Scientist: The surface our nanobody covers on the restriction alleviation protein is a stretch of strands and loops, with aromatic side chains flanked by charged ones.

The target is: MVEMDNLKPCPFCGGEVAIAEGGYRQTRWMYVTRGNKENRCNCYVIMESKTYNFDSSEKDKEKIKADLIEAWNKRIYKS

The starting binder is: DVQLVESGGGLVQPGGSLRLSCAASGFTSFDSTMGWFRQAPGKEREFIGAILGYNGKEYYAVSEKGRFTISRDNSKNTLYLQMNSLRPEDTAVYYCAARERPLDIDDIDGYDYWGQGTLVTVSS

Co-folded model of the target and the binder:
Amino acid sequence: MVEMDNLKPCPFCGGEVAIAEGGYRQTRWMYVTRGNKENRCNCYVIMESKTYNFDSSEKDKEKIKADLIEAWNKRIYKS
Amino acid sequence: DVQLVESGGGLVQPGGSLRLSCAASGFTSFDSTMGWFRQAPGKEREFIGAILGYNGKEYYAVSEKGRFTISRDNSKNTLYLQMNSLRPEDTAVYYCAARERPLDIDDIDGYDYWGQGTLVTVSS
């Protein structure tokens, strides 16, 4: 499924990023990483969400995803 | 194409140690995961542990806590499994495996690349 949120490109290279999931046993997390398109980011920059339980509600997961997107999109400095 | 080749298997006495190697080539993803599985005769293939590509974090099956250690040498693109205090029930074919992304790290069905296996026999 293509990511529908306004995820800004990588601030270092301008390449496309996407959100992926990680998990082991009951623990899950989301993270921003390179995307799937030809113009994808090739930096080694990763931003992880906080972890959540496998059984977390869809509302809790949506909030964790939104918080990750907000944190990734935040640009404090401009050169 | 990703290729994985295990080595280092053999015959070892109970209580002994053995280090397995997995040489990887064709690796294409920063966030790939590499892991070790094993399959004893007549049993299902089971997860031993894995290491995440992007942060080097190691995950182990609960049953293997303290006896087995996974490590990686990025300069050689090689994954290792150090096995200590070996027991006869550790006798199995040991497999190196790799997958894109670290979702469900212990799920055998999520690993797309497998080596041929290396046999470890723990016997007197």

Colleague: The structures and binding effects may be plausible, but all are computed, not measured. Numbering runs sequentially along each chain, without an antibody scheme.

Scientist: The first variant changes the binder's S to Y at position 29 and L to P at position 103. The serine grazes target R34, and the leucine rests against target E21. Does it retain less predicted affinity than the start?

Colleague: No, about the same, so the start remains the current lead. Y29 finds no steady partner. P103 takes over binder P102's backbone hydrogen bond to target G23, and nearby gains and losses may cancel.

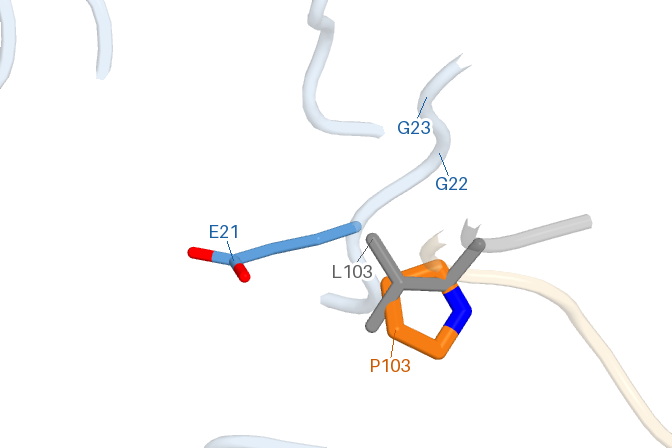
L to P at position 103, old side chain gray and new orange, with target E21, G22 and G23 in blue. Each close-up shows one of several predicted models, with close polar atoms joined by dashes; the description keeps to bonds found in a majority of the models.

Scientist: Take Y to H at position 54 with L to V at position 103. The tyrosine hydrogen-bonds to target W29 and E48 and lies against Y31 and I46. True or false: the pair would favor binding.

Colleague: False; predicted binding is far worse, with no reliable placement. Histidine may be too short to replace those contacts, though neither mutation is isolated.

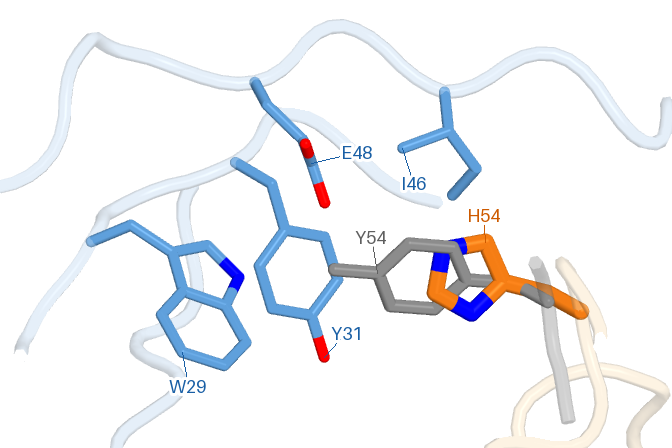
Y to H at position 54, overlaid on the earlier pose, with target W29, Y31, I46 and E48.

Scientist: Binder I105 touches target G23 and Y24. Would I to D at position 105 bind less well?

Colleague: Yes, far less well in the prediction, which finds no convincing arrangement. Burying a carboxylate against that ring is probably costly.

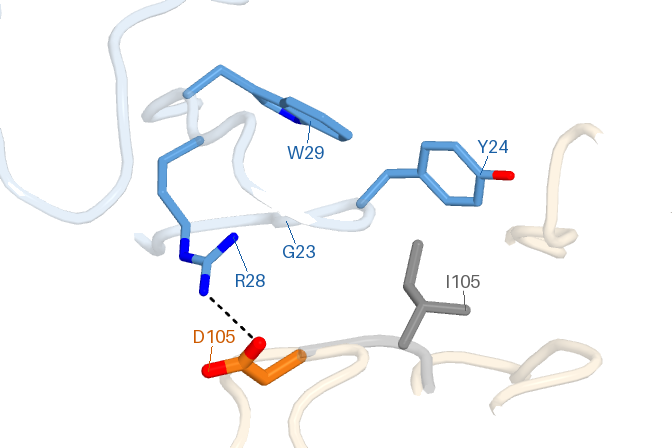
I to D at position 105, near target G23 and Y24.

Scientist: Consider Y to F at position 59 with P to T at position 102. The tyrosine contacts target Y24 and W29; the proline, G22, W29 and Y31. Does the modelled complex tighten or loosen?

Colleague: It tightens, and this becomes the current lead. F59 keeps both aromatic partners, while T102 adds hydrogen bonds to target Y31 and the E21 backbone. Those may help, but the mutations' effects cannot be separated.

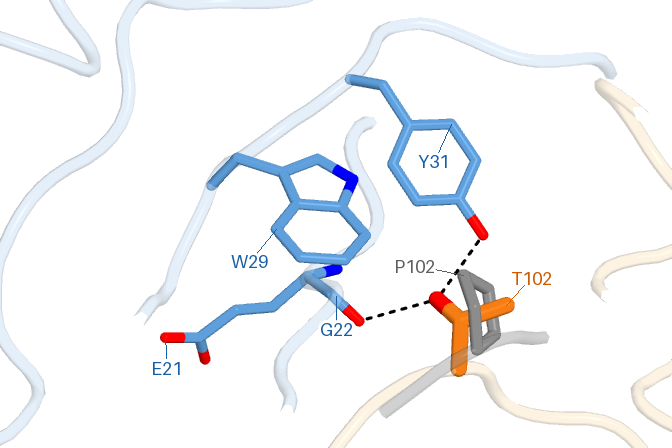
P to T at position 102, near target E21, G22, W29 and Y31.

Scientist: Binder D106 leans on target Y24. Does D to V at position 106 retain less affinity?

Colleague: Yes, much less is predicted, and the binder's placement becomes uncertain. Aspartate's charge or shape may support its loop, CDR3.

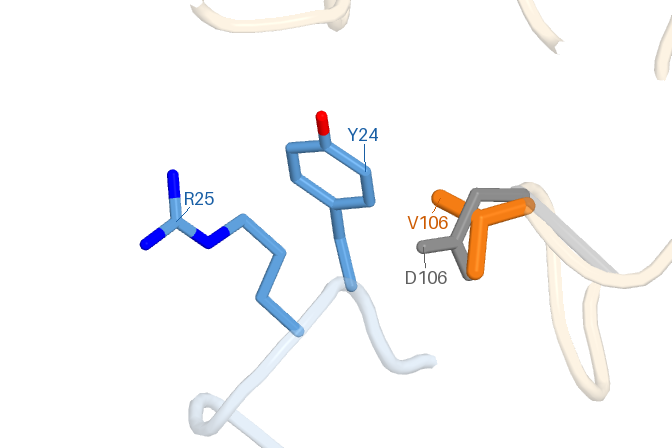
D to V at position 106, overlaid on the earlier pose, with target Y24 and R25.

Scientist: In CDR1, F30 nestles against target Y44 and I46. True or false: F to S at position 30 would favor binding.

Colleague: False; it is expected to disfavor binding strongly, and no clear complex emerges. Serine is probably too small and polar to cover that hydrophobic patch.

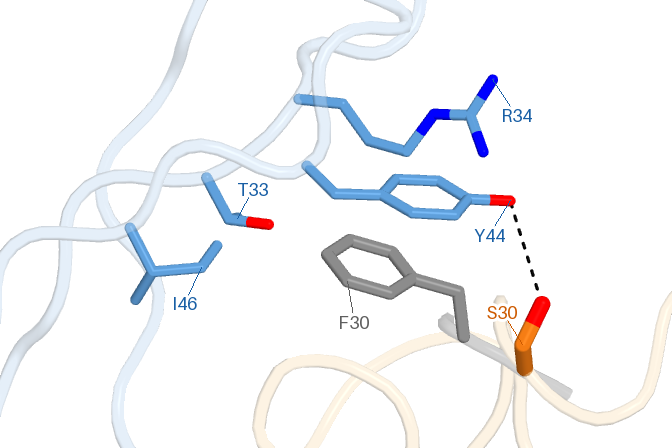
F to S at position 30, near target Y44 and I46.

Scientist: Binder T102 hydrogen-bonds to target E21, G23 and Y31. Would T to W at position 102 bind less well?

Colleague: Yes, predicted binding falls sharply, without a dependable pose. An indole probably crowds a site that accommodates proline or threonine.

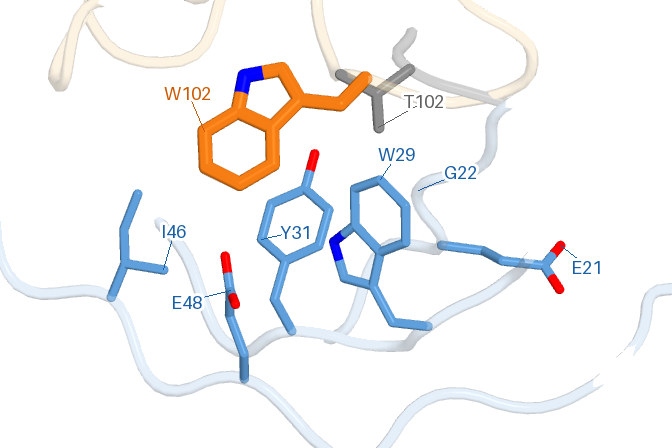
T to W at position 102, near target E21, W29 and Y31.

Scientist: In CDR2, L52 sits against target W29. Does L to I at position 52 tighten or loosen the modelled complex?

Colleague: It tightens it, and the mutation joins the current lead. I52 still meets W29. Binder D31 trades a salt bridge to target R34 for hydrogen bonds to Y31 and T33, while CDR3 sheds some contacts. The different branching may subtly reseat the binder.

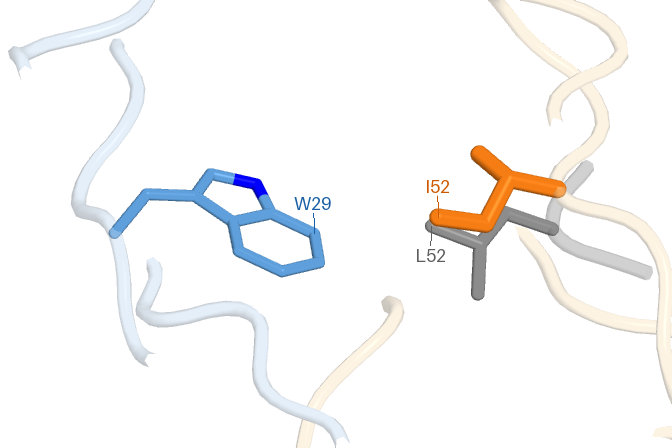
L to I at position 52, beside target W29.

Scientist: Does D to W at position 106, replacing the aspartate against target Y24, retain less affinity?

Colleague: Yes, far less by prediction, with no trustworthy geometry. Since the smaller valine also fares badly, bulk alone seems an unlikely explanation.

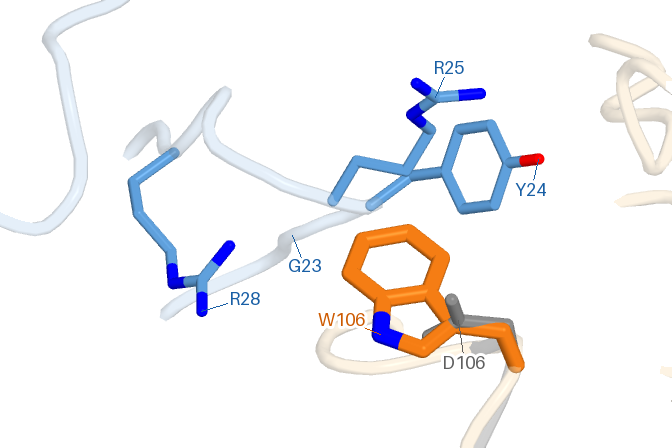
D to W at position 106, overlaid on the earlier pose, with target Y24, R25 and R28.

Scientist: Combine that mutation with L to N at position 103, where leucine touches target E21 and G22. True or false: this would favor binding.

Colleague: False; computed binding is much poorer and the pose unresolved. Tryptophan does that alone, so we learn little about asparagine.

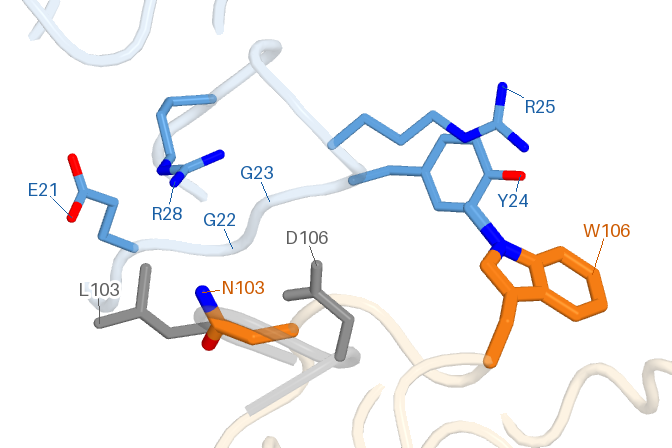
L to N at position 103 and D to W at position 106, near target E21, G22 and Y24.

Scientist: Binder R101 hydrogen-bonds to target N36 and the R34 backbone, close to R34's positive charge. Would R to L at position 101 bind less well?

Colleague: Yes, far less well in the model, with no settled fit. Losing the hydrogen bonds probably outweighs any relief from repulsion.

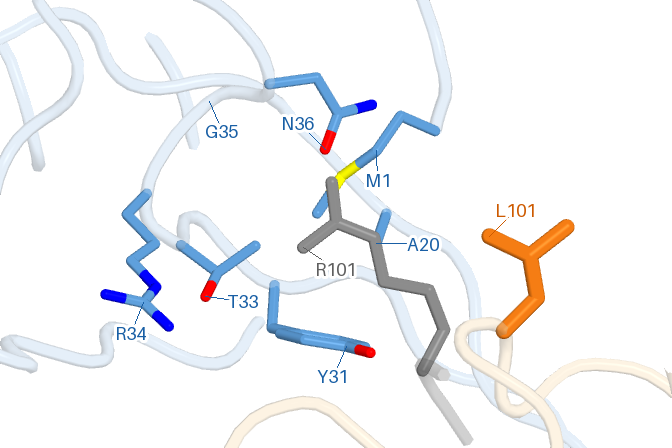
R to L at position 101, near target R34, G35 and N36.

Scientist: Binder D104 forms a salt bridge with target R28 and a backbone hydrogen bond with G23. Does D to S at position 104 tighten or loosen the modelled complex?

Colleague: It loosens it. The backbone bond survives, but the salt bridge goes, which is the likely cost. Binder D31 also swaps target Y31 and T33 for R34.

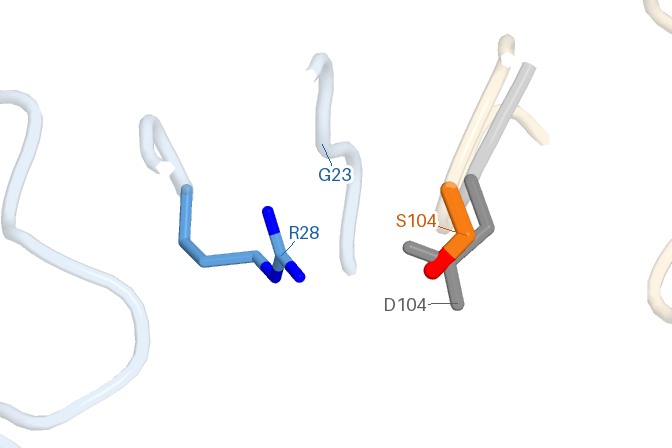
D to S at position 104, near target G23 and R28.

Scientist: Does L to K at position 103, replacing the leucine against target E21 and G22, retain less affinity?

Colleague: No, it is predicted to hold more, and becomes the current lead. Lysine only brushes target E21 through G23, while binder T102 gains packing against target Y31. Attraction to E21 may contribute, though no salt bridge appears.

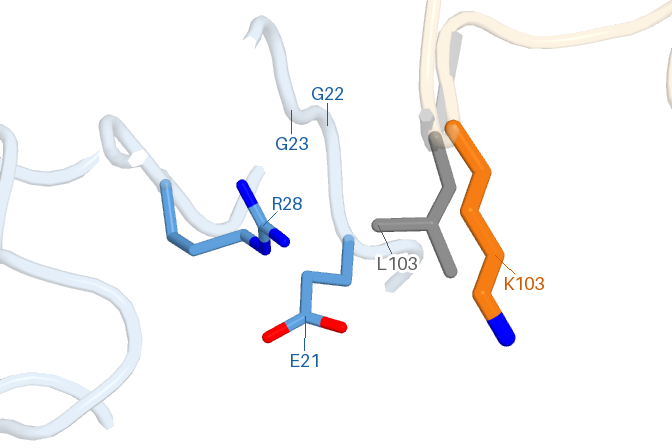
L to K at position 103, near target E21, G22, G23 and R28.

Scientist: Binder N55 just reaches target E48. True or false: N to E at position 55 would favor binding.

Colleague: False; the prediction is far worse and gives no firm placement. The two carboxylates would plausibly repel.

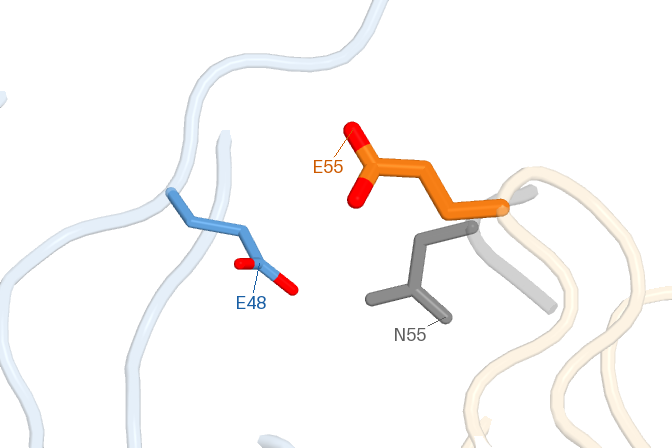
N to E at position 55, overlaid on the earlier pose, with target E48.

Scientist: Would D to R at position 106, where aspartate meets target Y24, bind less well?

Colleague: Yes, expected binding drops steeply, leaving the pose in doubt. Target R25 might repel arginine, but losing aspartate is what all these substitutions share. Its Y24 contact doesn't explain such sensitivity.

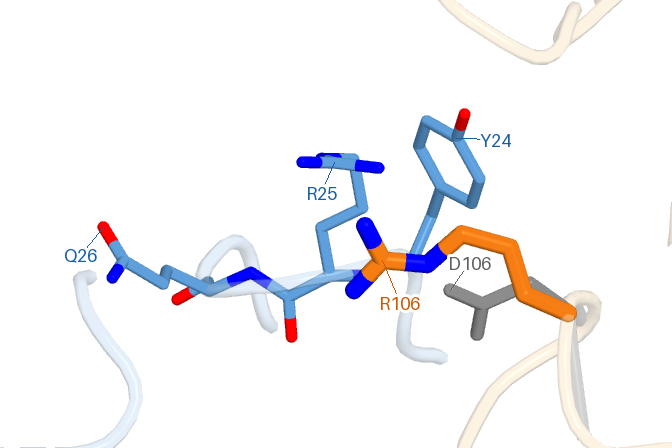
D to R at position 106, overlaid on the earlier pose, with target Y24, R25 and Q26.

Scientist: Binder D31 hydrogen-bonds to target Y31 and T33. Does D to E at position 31 tighten or loosen the modelled complex?

Colleague: It loosens it greatly. E31 forms a salt bridge with target R34, and binder E100 loses its own to that arginine. The longer side chain apparently overshoots aspartate's partners.

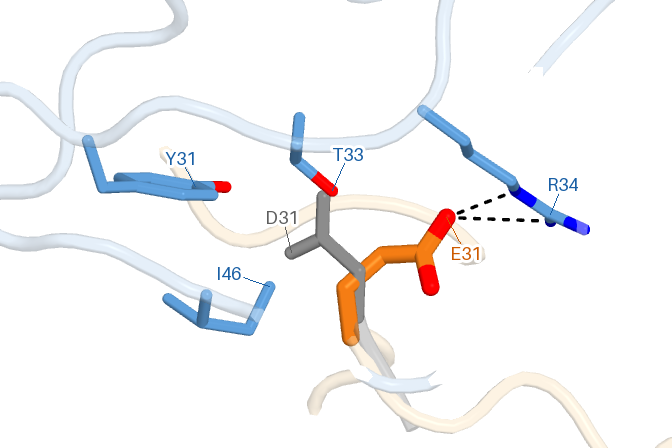
D to E at position 31, near target Y31, T33 and R34.

Scientist: Take F to Y at position 30 with D to K at position 112. The phenylalanine covers target Y44, V45 and I46; the aspartate has no lasting contact. Does this variant retain less affinity?

Colleague: No, about the same is predicted, so the current lead stays. Y30 keeps that packing and adds hydrogen bonds to the target backbone at R34 and V45, while K112 remains unengaged. The bonds may merely repay the cost of taking the hydroxyl out of water.

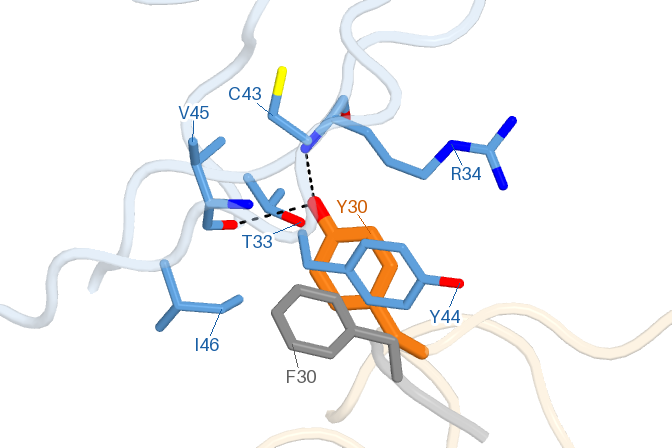
F to Y at position 30, near target R34, Y44, V45 and I46.

Scientist: Which design comes out best?

Colleague: The one carrying L to I at position 52, Y to F at position 59, P to T at position 102 and L to K at position 103. Its predicted binding is far better than the start's, with a confidently modelled interface.

Its sequence is: DVQLVESGGGLVQPGGSLRLSCAASGFTSFDSTMGWFRQAPGKEREFIGAIIGYNGKEFYAVSEKGRFTISRDNSKNTLYLQMNSLRPEDTAVYYCAARERTKDIDDIDGYDYWGQGTLVTVSS

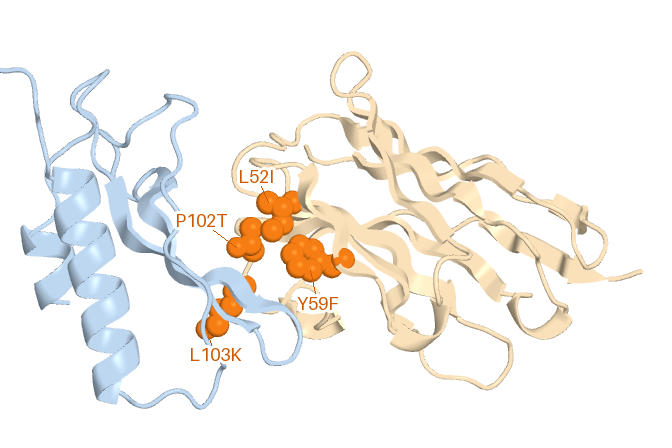
The final complex, target pale blue and binder pale orange, with side chains that differ from the start as orange spheres.

Scientist: What does this target want from a binder?

Colleague: The predictions favor hydrophobic cover: an aromatic at binder position 30 over target Y44 and I46, isoleucine at 52 against W29, and binder F47, F59 and I105 around target Y24. Binder Y54 combines packing with hydrogen bonds to target W29 and E48, while the CDR3 backbone pairs with target G23.

They also favor well-placed polar groups on the binder: a short aspartate at 31 and a compact threonine at 102 for target Y31, arginine at 101 for target R34 and N36, aspartate at 104 for target R28, and lysine at 103. They argue against replacing D106, shrinking position 30 to serine, lengthening 31, adding bulk at 102, or putting acids at 55 or 105.